The surface this antibody covers is an exposed loop and the helices beside it, on a Fido domain-containing protein from Actinomycetes. The binder is an Fv, with heavy and light chains each numbered sequentially. All structures and binding effects here are computed, and none has been measured.

Target: MIEYLTLEDALILIEDLAVGPVRDLGLLDSALHRPAATLWGHDAYATIDEKAAALLDSLVRNRPLVDGNKRLGWLATLVFLDINGHWIEAPDDDAYQLVMAVAAGELSLKGTAEALSQWRSHESEEIR

Starting binder: VH: QVQLVQSGAEVKKPGSSVKVSCKASGGSLDDYVVSWVRQAPGQGLEWMGGILDSLDMTNYAQKFQGRVTITADESSAYMELSSLRSEDTAVYYCATWDELKFIPEEEYWGQGTLVTVSS VL: DIQMTQSPSTLSASVGDRVTITCRASQNIGSSLAWYQQKPGKAPNLLIYKASNLATGVPSRFSGSGSGTEFTLTISSLQPDDLATYYCQQTYGPWTFGQGTKVEVK

Structure prediction before any mutation:
């Protein structure tokens, strides 16, 4: 079962990053709900990487904050993956380039998910 | 803001197929849920199926499974109904929904396409 | 597929009356329900989404309520312009419409 970030979770992250203020609470809430979206009884974003990509894309491009949307978007993505037993190991420059490409509309959702997939690690039954 | 223009009325014989097109003016349909709904004379609305092309999602109502095919390209969506019968005589509508929400807050309907099936 | 049953099928009311149309789902659909108005010869128009949210430009005399399996569209004071057929639609699974309720003015 996938765990999703709540609006309360996002507000805590915003405070911890010292970003904001929140410009549009509705857009923030919408971005947090996108990963769980369904259509015709099926997940619109089927994999953990696609769900993470949807979260990142919406936070970065909806711009729910006055300032710090990219920083919130990246941290929220990492936290989302972490609460589901996954983490990202990416060089800082590569992560920055990913977020910039998403913000510019230069990377598709599938492309974003692929990039996250290449950096993602998870707990194994044999290694935990 | 989006306008949908459908192909023109058609008269078909039983056993044939019809393909109705739906084109968005000035834009792309890739990120919209495009739905097909028909209405027989004096009858209610029937959802036939829909497509969200950017996520490779297509779904059909059980009643039409096996007879309907919904496809899309960048600017248009298409609905093809095969093995036509007289009870398929109806007005066929396309409609769009915002991809990000998957529920209608604002939606747009095409003008409808009358398909008449008679021998 | 989820079956949607509307009642009544036809309703006659006077201008100024409160009109209530109900819609029942064959399974729990949460709040994933929309209401549409269709006037003769026209495409449907959205009235209500997510069971209770009024669509842009819809008069405040329209309201929606309910969750789970039972839903209600209410017109608080019927106007001549409200002569139409009304449909509910579930969006929880593969979409389905109710059979419609025709509203006539006495």
């Amino acid at each position: 079962m996938i765990e999703y970030l709540t609006l309360e979770d996002a507000l805590i992250l915003i405070e911890d990053l010292a970003v904001g203020p929140v410009r549009d609470l509705g857009l923030l809430d919408s971005a947090l709900h996108r990963p769980a979206a369904t259509l015709w009884g099926h997940d619109a974003y089927a994999t953990i990487d696609e769900k993470a990509a949807a979260l990142l894309d919406s936070l970065v491009r909806n711009r729910p904050l006055v300032d710090g949307n990219k920083r919130l978007g990246w941290l929220a993505t990492l936290v989302f993956l972490d609460i589901n037993g996954h983490w990202i190991e990416a060089p800082d420059d590569d992560a920055y380039q990913l977020v910039m490409a998403v913000a510019a509309g230069e990377l598709s959702l599938k492309g974003t998910a692929e990039a996250l997939s290449q950096w993602r690690s998870h707990e194994s039954e044999e290694i935990r | 803001q989006v306008q949908l223009v459908q192909s023109g009325a058609e008269v078909k014989k039983p056993g044939s197929s019809v393909k109705v097109s739906c084109k968005a003016s000035g834009g792309s349909l890739d990120d919209y849920v495009v739905s097909w709904v028909r209405q027989a004379p004096g009858q209610g609305l029937e959802w036939m199926g829909g497509i969200l092309d950017s996520l490779d999602m297509t779904n059909y109502a059980q009643k039409f499974q096996g007879r309907v095919t919904i496809t899309a390209d960048e600017s248009s969506a298409y609905m093809e109904l095969s093995s036509l019968r007289s009870e398929d005589t109806a007005v066929y509508y396309c409609a769009t929904w915002d991809e990000l929400k998957f529920i209608p807050e604002e939606e747009y309907w095409g003008q409808g396409t009358l398909v008449t099936v008679s021998s | 597929d989820i079956q949607m049953t509307q009642s009544p099928s036809t309703l006659s009311a006077s201008v100024g009356d409160r009109v209530t149309i109900t819609c029942r789902a064959s399974q729990n659909i949460g709040s994933s329900l929309a209401w549409y108005q269709q006037k003769p010869g026209k495409a449907p128009n959205l009235l209500i989404y997510k069971a209770s949210n009024l669509a842009t430009g819809v008069p405040s005399r329209f309201s929606g309520s309910g969750s789970g399996t039972e839903f209600t569209l209410t017109i608080s004071s019927l106007q001549p312009d409200d002569l139409a057929t009304y449909y509910c639609q579930q969006t929880y699974g593969p979409w389905t419409f109710g059979q419609g309720t025709k509203v006539e003015v006495k």

Initially, heavy Val33 and light Trp95 pack against the target's Leu39 and Trp40, while heavy Asp56 and Glu99 form salt bridges with its Lys110 and Arg34. Each mutant is built on the incumbent, the best design so far, and compared with it.

## Heavy 59

Is heavy p.Asn59Glu predicted to be a stronger binder?

Result: Yes, stronger, and it becomes the incumbent. Both asparagine and glutamate pack against target Trp40 from this CDR-H2 position, so the contacts leave the gain unexplained.

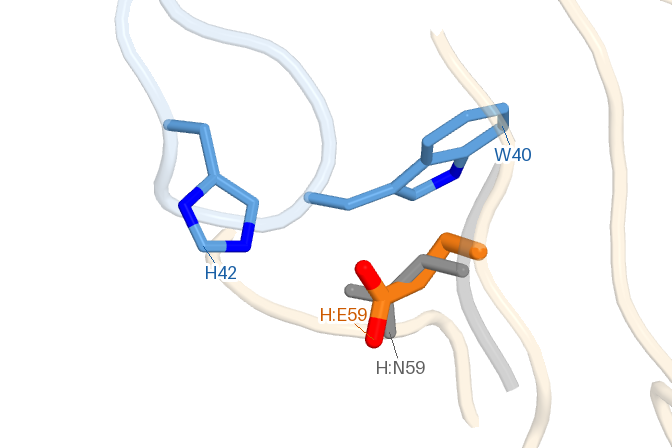
Heavy p.Asn59Glu beside target Trp40 and His42, with the old side chain gray, the new one orange and target residues blue. Each close-up shows one of several predicted models, with close polar atoms joined by dashes; the text goes by what most predictions agree on, which may be fewer bonds.

## Heavy 99

Does predicted binding survive heavy p.Glu99Phe intact?

Result: Yes, and it improves, so the mutation stays. This CDR-H3 residue trades a hydrogen bond to target Tyr45 for packing against Ala44 and Tyr45, a patch that plausibly suits an aromatic ring better than a charge. Heavy Glu59 also gains a hydrogen bond to target His42, while heavy Asp56 loses its salt bridge and heavy Phe102 leaves target Ala37.

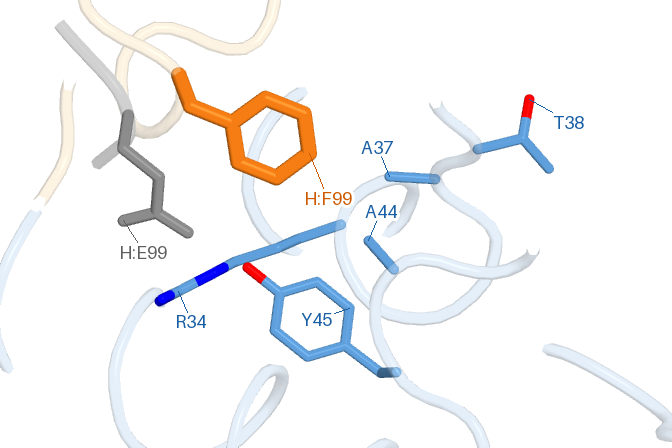
Heavy p.Glu99Phe with target Arg34, Ala44 and Tyr45.

## Heavy 50, 100 and 102

How does binding fare with heavy p.Gly50Phe, p.Leu100Gln and p.Phe102Ser?

Result: Predicted binding is severely impaired, and the incumbent stands. These positions previously grazed target Trp40, grazed Arg34 and packed against Ser30, respectively. The mutant cannot be placed reliably on the target, so there are no new contacts to compare and no single mutation to blame.

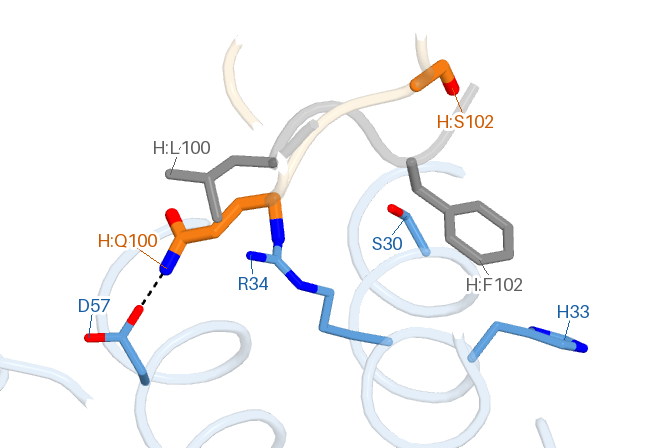
Heavy p.Leu100Gln and p.Phe102Ser with target Ser30, Arg34 and Asp57.

## Heavy 102

Does heavy p.Phe102Leu cost anything in binding?

Result: No cost is predicted, but no gain either, so phenylalanine stays. Packing shifts from target Ser30 to Arg34, suggesting that this CDR-H3 position can manage without an aromatic ring.

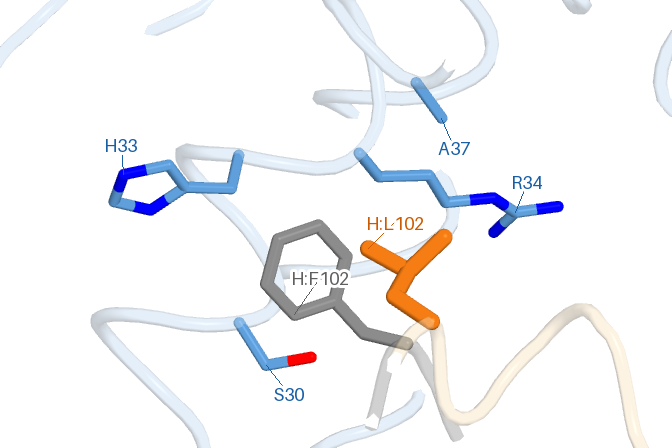
Heavy p.Phe102Leu with target Ser30 and Arg34.

## Heavy 50

Does heavy p.Gly50Ser gain or lose affinity?

Result: It loses predicted affinity and is dropped. Serine packs against target Trp40, which glycine only brushed in CDR-H2. Heavy Met57 moves from target His42 to Trp40 and heavy Trp97 packs against Leu39, but heavy Val33 loses Trp40. Even a small side chain may crowd the space around the tryptophan.

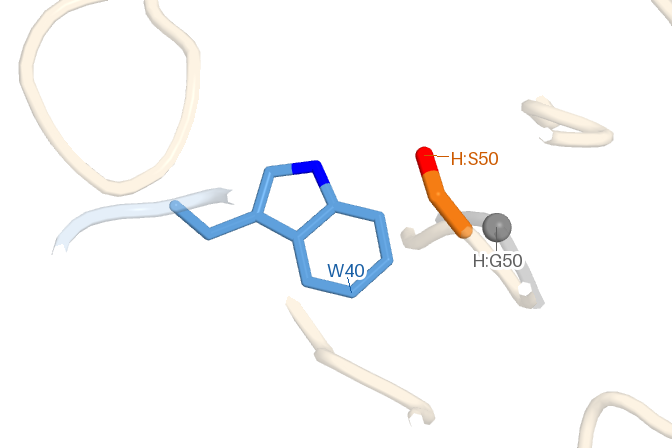
Heavy p.Gly50Ser beside target Trp40.

## Light 92

Does light p.Tyr92Phe reduce affinity?

Result: No, computed affinity seems steady, and the incumbent remains. Tyrosine in CDR-L3 skims target Trp40 and Gly41, while phenylalanine hydrogen-bonds to Gly41 backbone to backbone. That bond needs no particular side chain, and the hydroxyl appears dispensable.

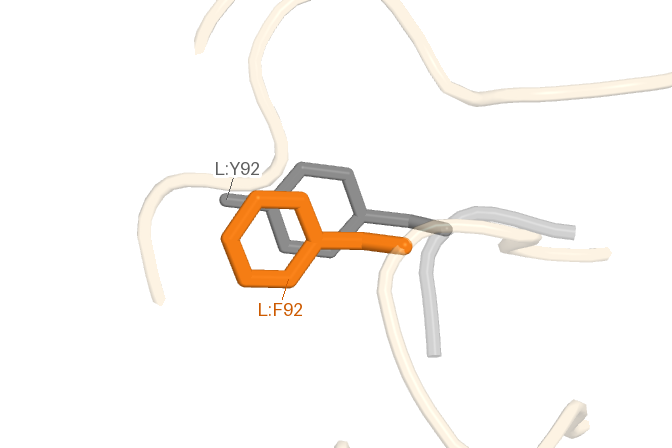
Light p.Tyr92Phe, with no target residue close enough to draw.

## Heavy 100 and 102, light 95

Do heavy p.Leu100Arg, heavy p.Phe102Pro and light p.Trp95Tyr make a stronger binder?

Result: Yes, it is predicted to be stronger, and all three carry forward. Where leucine brushed target Arg34, heavy Arg100 forms a salt bridge with Asp57, despite the nearby positive charge of target Arg61. Heavy Pro102 replaces packing on target Ser30 with a backbone hydrogen bond to it, and packs against Leu27 and Asn62. Light Tyr95 keeps the aromatic contact with target Trp40.

Heavy Asp56 also regains target Lys110 and heavy Phe99 adds a backbone hydrogen bond to Arg34, while heavy Met57 loses His42. Charge pairing and a stiffer CDR-H3 could both help, but the credit belongs to the combination.

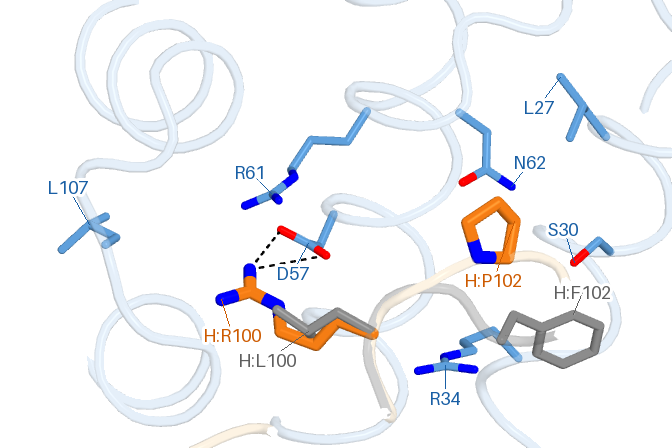
Heavy p.Leu100Arg and p.Phe102Pro with target Leu27, Ser30, Asp57, Arg61 and Asn62, the old binder overlaid on the new pose.

## Heavy 59 again

Does binding survive the reversion heavy p.Glu59Asn?

Result: Yes, intact in the prediction, though without a gain, so glutamate stays. Asparagine keeps the packing on target Trp40 but loses the hydrogen bond to His42. Glutamate's earlier advantage apparently depends on the rest of the design.

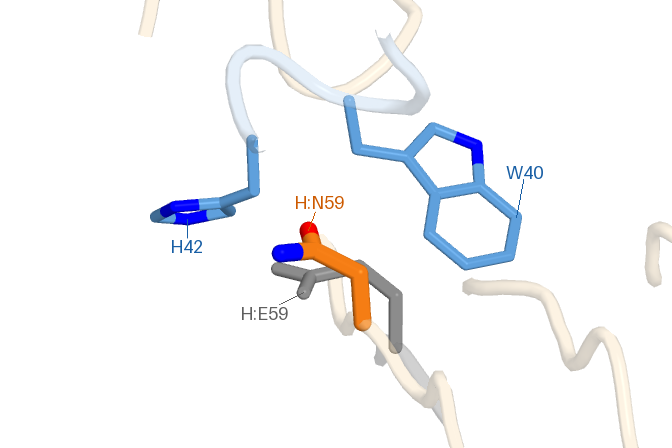
Heavy p.Glu59Asn with target Trp40 and His42.

## Heavy 97

What does heavy p.Trp97Tyr do to binding?

Result: Predicted binding is essentially unchanged, and the incumbent stands. Either ring only grazes target Leu39 from CDR-H3, probably too lightly for its size to matter.

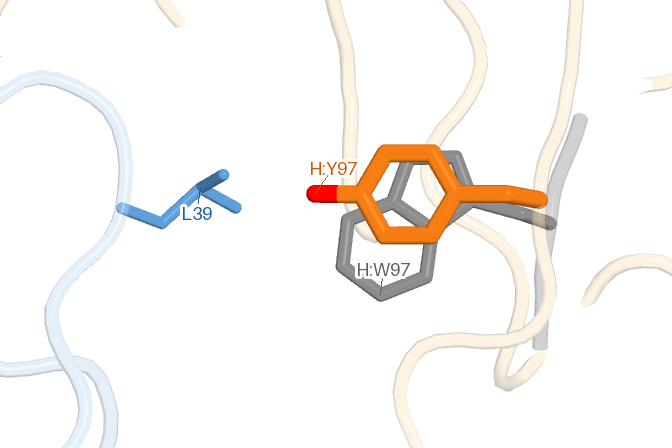
Heavy p.Trp97Tyr near target Leu39.

## Heavy 33, 51 and 100

Do heavy p.Val33Met, p.Ile51Leu and p.Arg100His cost any binding?

Result: Yes, predicted binding weakens, and none is kept. Position 33 in CDR-H1 still packs against target Leu39 and Trp40, position 51 still brushes Trp40, and heavy Phe99 gains Leu39. Histidine, shorter than arginine and mostly uncharged, loses target Asp57 and only skims Arg34 and Tyr45. The missing salt bridge is a likely cause, though it is not tested alone.

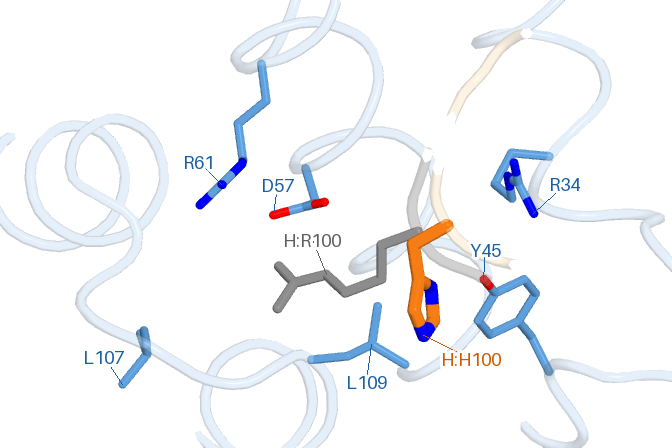
Heavy p.Arg100His with target Arg34, Tyr45, Asp57 and Arg61.

## Heavy 58, 100 and 102

Is affinity gained or lost with heavy p.Thr58Leu, p.Arg100Leu and p.Pro102Tyr?

Result: Modelled affinity falls, so the incumbent stays. Position 58 brushes target Trp40 either way. Heavy Leu100 replaces the salt bridge with a backbone hydrogen bond to target Asn62. Heavy Tyr102 keeps the bond to target Ser30 but packs against Ser30, His33 and Ala37 instead of Leu27 and Asn62.

Heavy Phe99 and Met57 gain packing, while the hydrogen bonds to target Arg34 and His42 disappear. The new packing seems not to repay the lost contacts.

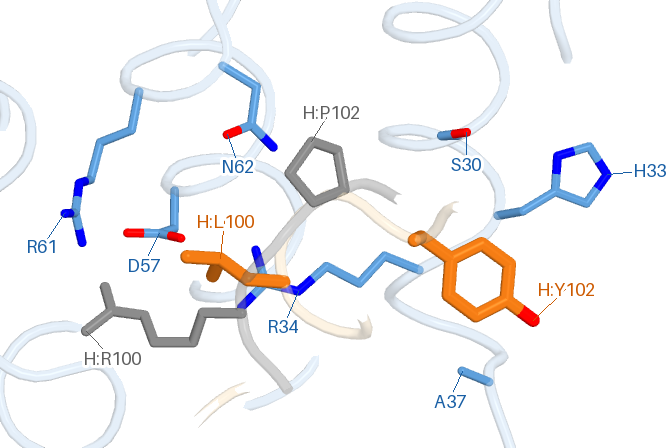
Heavy p.Arg100Leu and p.Pro102Tyr with target Ser30, His33, Ala37, Asp57 and Asn62.

## Light 53

Does light p.Asn53Phe lower affinity?

Result: No, predicted affinity seems steady, and the mutation is not adopted. Neither residue makes a lasting contact with the target from CDR-L2, so the added ring probably has nothing to grip.

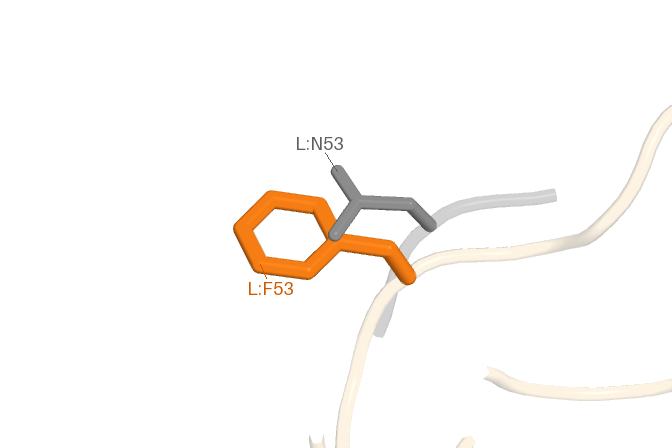
Light p.Asn53Phe, with no target residue within drawing range.

## Heavy 52, 59 and 100

Do heavy p.Leu52Phe, p.Glu59Asp and p.Arg100Pro give a stronger binder?

Result: No, it is predicted to be far weaker and is dropped. Position 52 still packs against target Leu39, which heavy Phe99 now also reaches. The shorter heavy Asp59 keeps target Trp40 but loses His42. Heavy Pro100 packs against target Arg34 and cannot pair with Asp57.

Heavy Pro102 loses target Leu27 and merely packs against Ser30, without its hydrogen bond. A second proline may distort CDR-H3, although the three effects cannot be separated.

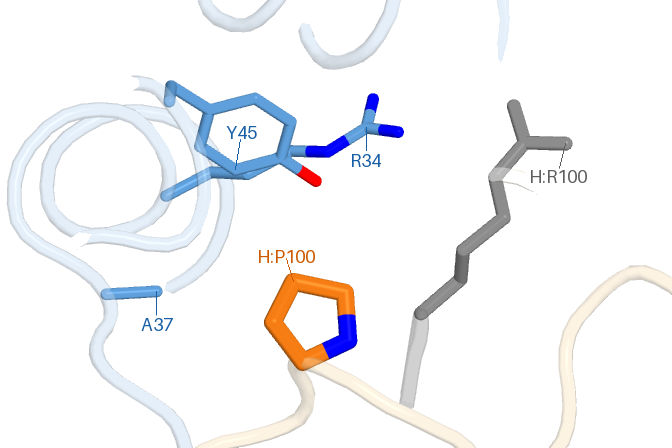
Heavy p.Arg100Pro with target Arg34, Ala37 and Tyr45, the old binder overlaid on the new pose.

## Heavy 103

Does binding stay intact with heavy p.Ile103Val?

Result: Yes, it holds in the model without improving, so isoleucine stays. Neither side chain touches the target consistently, which may explain why trimming one carbon from CDR-H3 matters little.

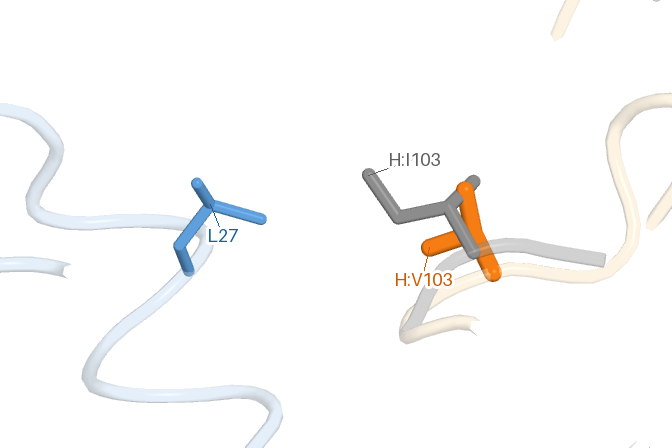
Heavy p.Ile103Val near target Leu27.

## Heavy 50, 99 and 103

What happens to binding with heavy p.Gly50Phe, p.Phe99Asn and p.Ile103His?

Result: Predicted binding is severely impaired, and the incumbent stands. No reliable binding pose emerges. The mutations add bulk beside target Trp40, remove the ring that packed against Ala44 and Tyr45, and alter a position with no regular contact. Both mutants carrying heavy Phe50 lack a dependable pose, which fits crowding there, though neither isolates it.

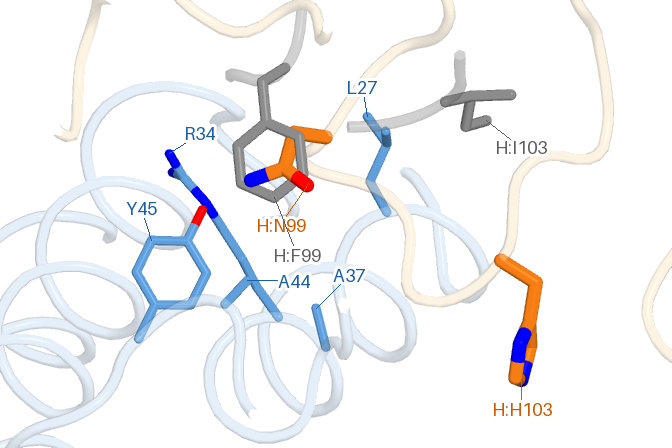
Heavy p.Phe99Asn and p.Ile103His with target Leu27, Arg34, Ala44 and Tyr45.

## The best design

The best design combines heavy p.Asn59Glu, p.Glu99Phe, p.Leu100Arg and p.Phe102Pro with light p.Trp95Tyr. It is predicted to bind far better than the start, with a confidently modelled interface.

Final binder: VH: QVQLVQSGAEVKKPGSSVKVSCKASGGSLDDYVVSWVRQAPGQGLEWMGGILDSLDMTEYAQKFQGRVTITADESSAYMELSSLRSEDTAVYYCATWDFRKPIPEEEYWGQGTLVTVSS VL: DIQMTQSPSTLSASVGDRVTITCRASQNIGSSLAWYQQKPGKAPNLLIYKASNLATGVPSRFSGSGSGTEFTLTISSLQPDDLATYYCQQTYGPYTFGQGTKVEVK

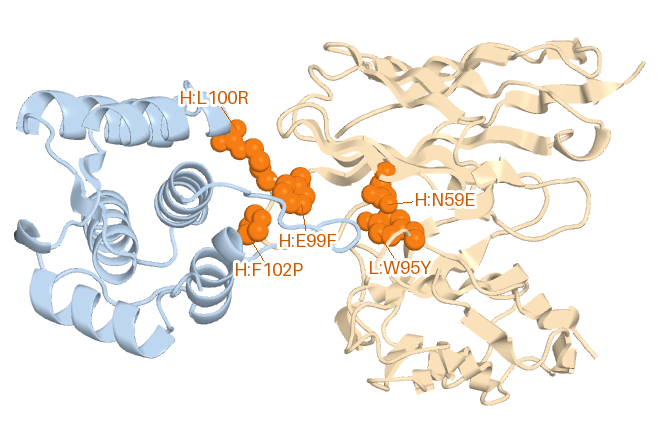
The final complex, with the target pale blue, the binder pale orange and side chains that differ from the start as orange spheres.

## What this target wants

The predictions favor a largely hydrophobic cradle for the target's loop. Heavy Val33, Trp47, Leu52 and Met57 and light Tyr95 surround target Leu39 and Trp40, while heavy Leu55 and Phe99 cover Ala44 and Tyr45. The aromatic ring at heavy 99 is supported by a single mutation. At heavy 59, glutamate and asparagine end up about equal.

On the helices, the favored design pairs heavy Asp56 with target Lys110, sends a long positive side chain from heavy 100 to target Asp57, and sets heavy Pro102 against target Leu27, Ser30 and Asn62. The evidence for Arg100 and Pro102 comes only from combined mutations.

The predictions argue against adding a side chain at heavy Gly50, and against replacing heavy Arg100, since every mutant that does either fares worse. The substitutions tried alone at heavy 97 and 103 and light 53 and 92 offer no predicted gain.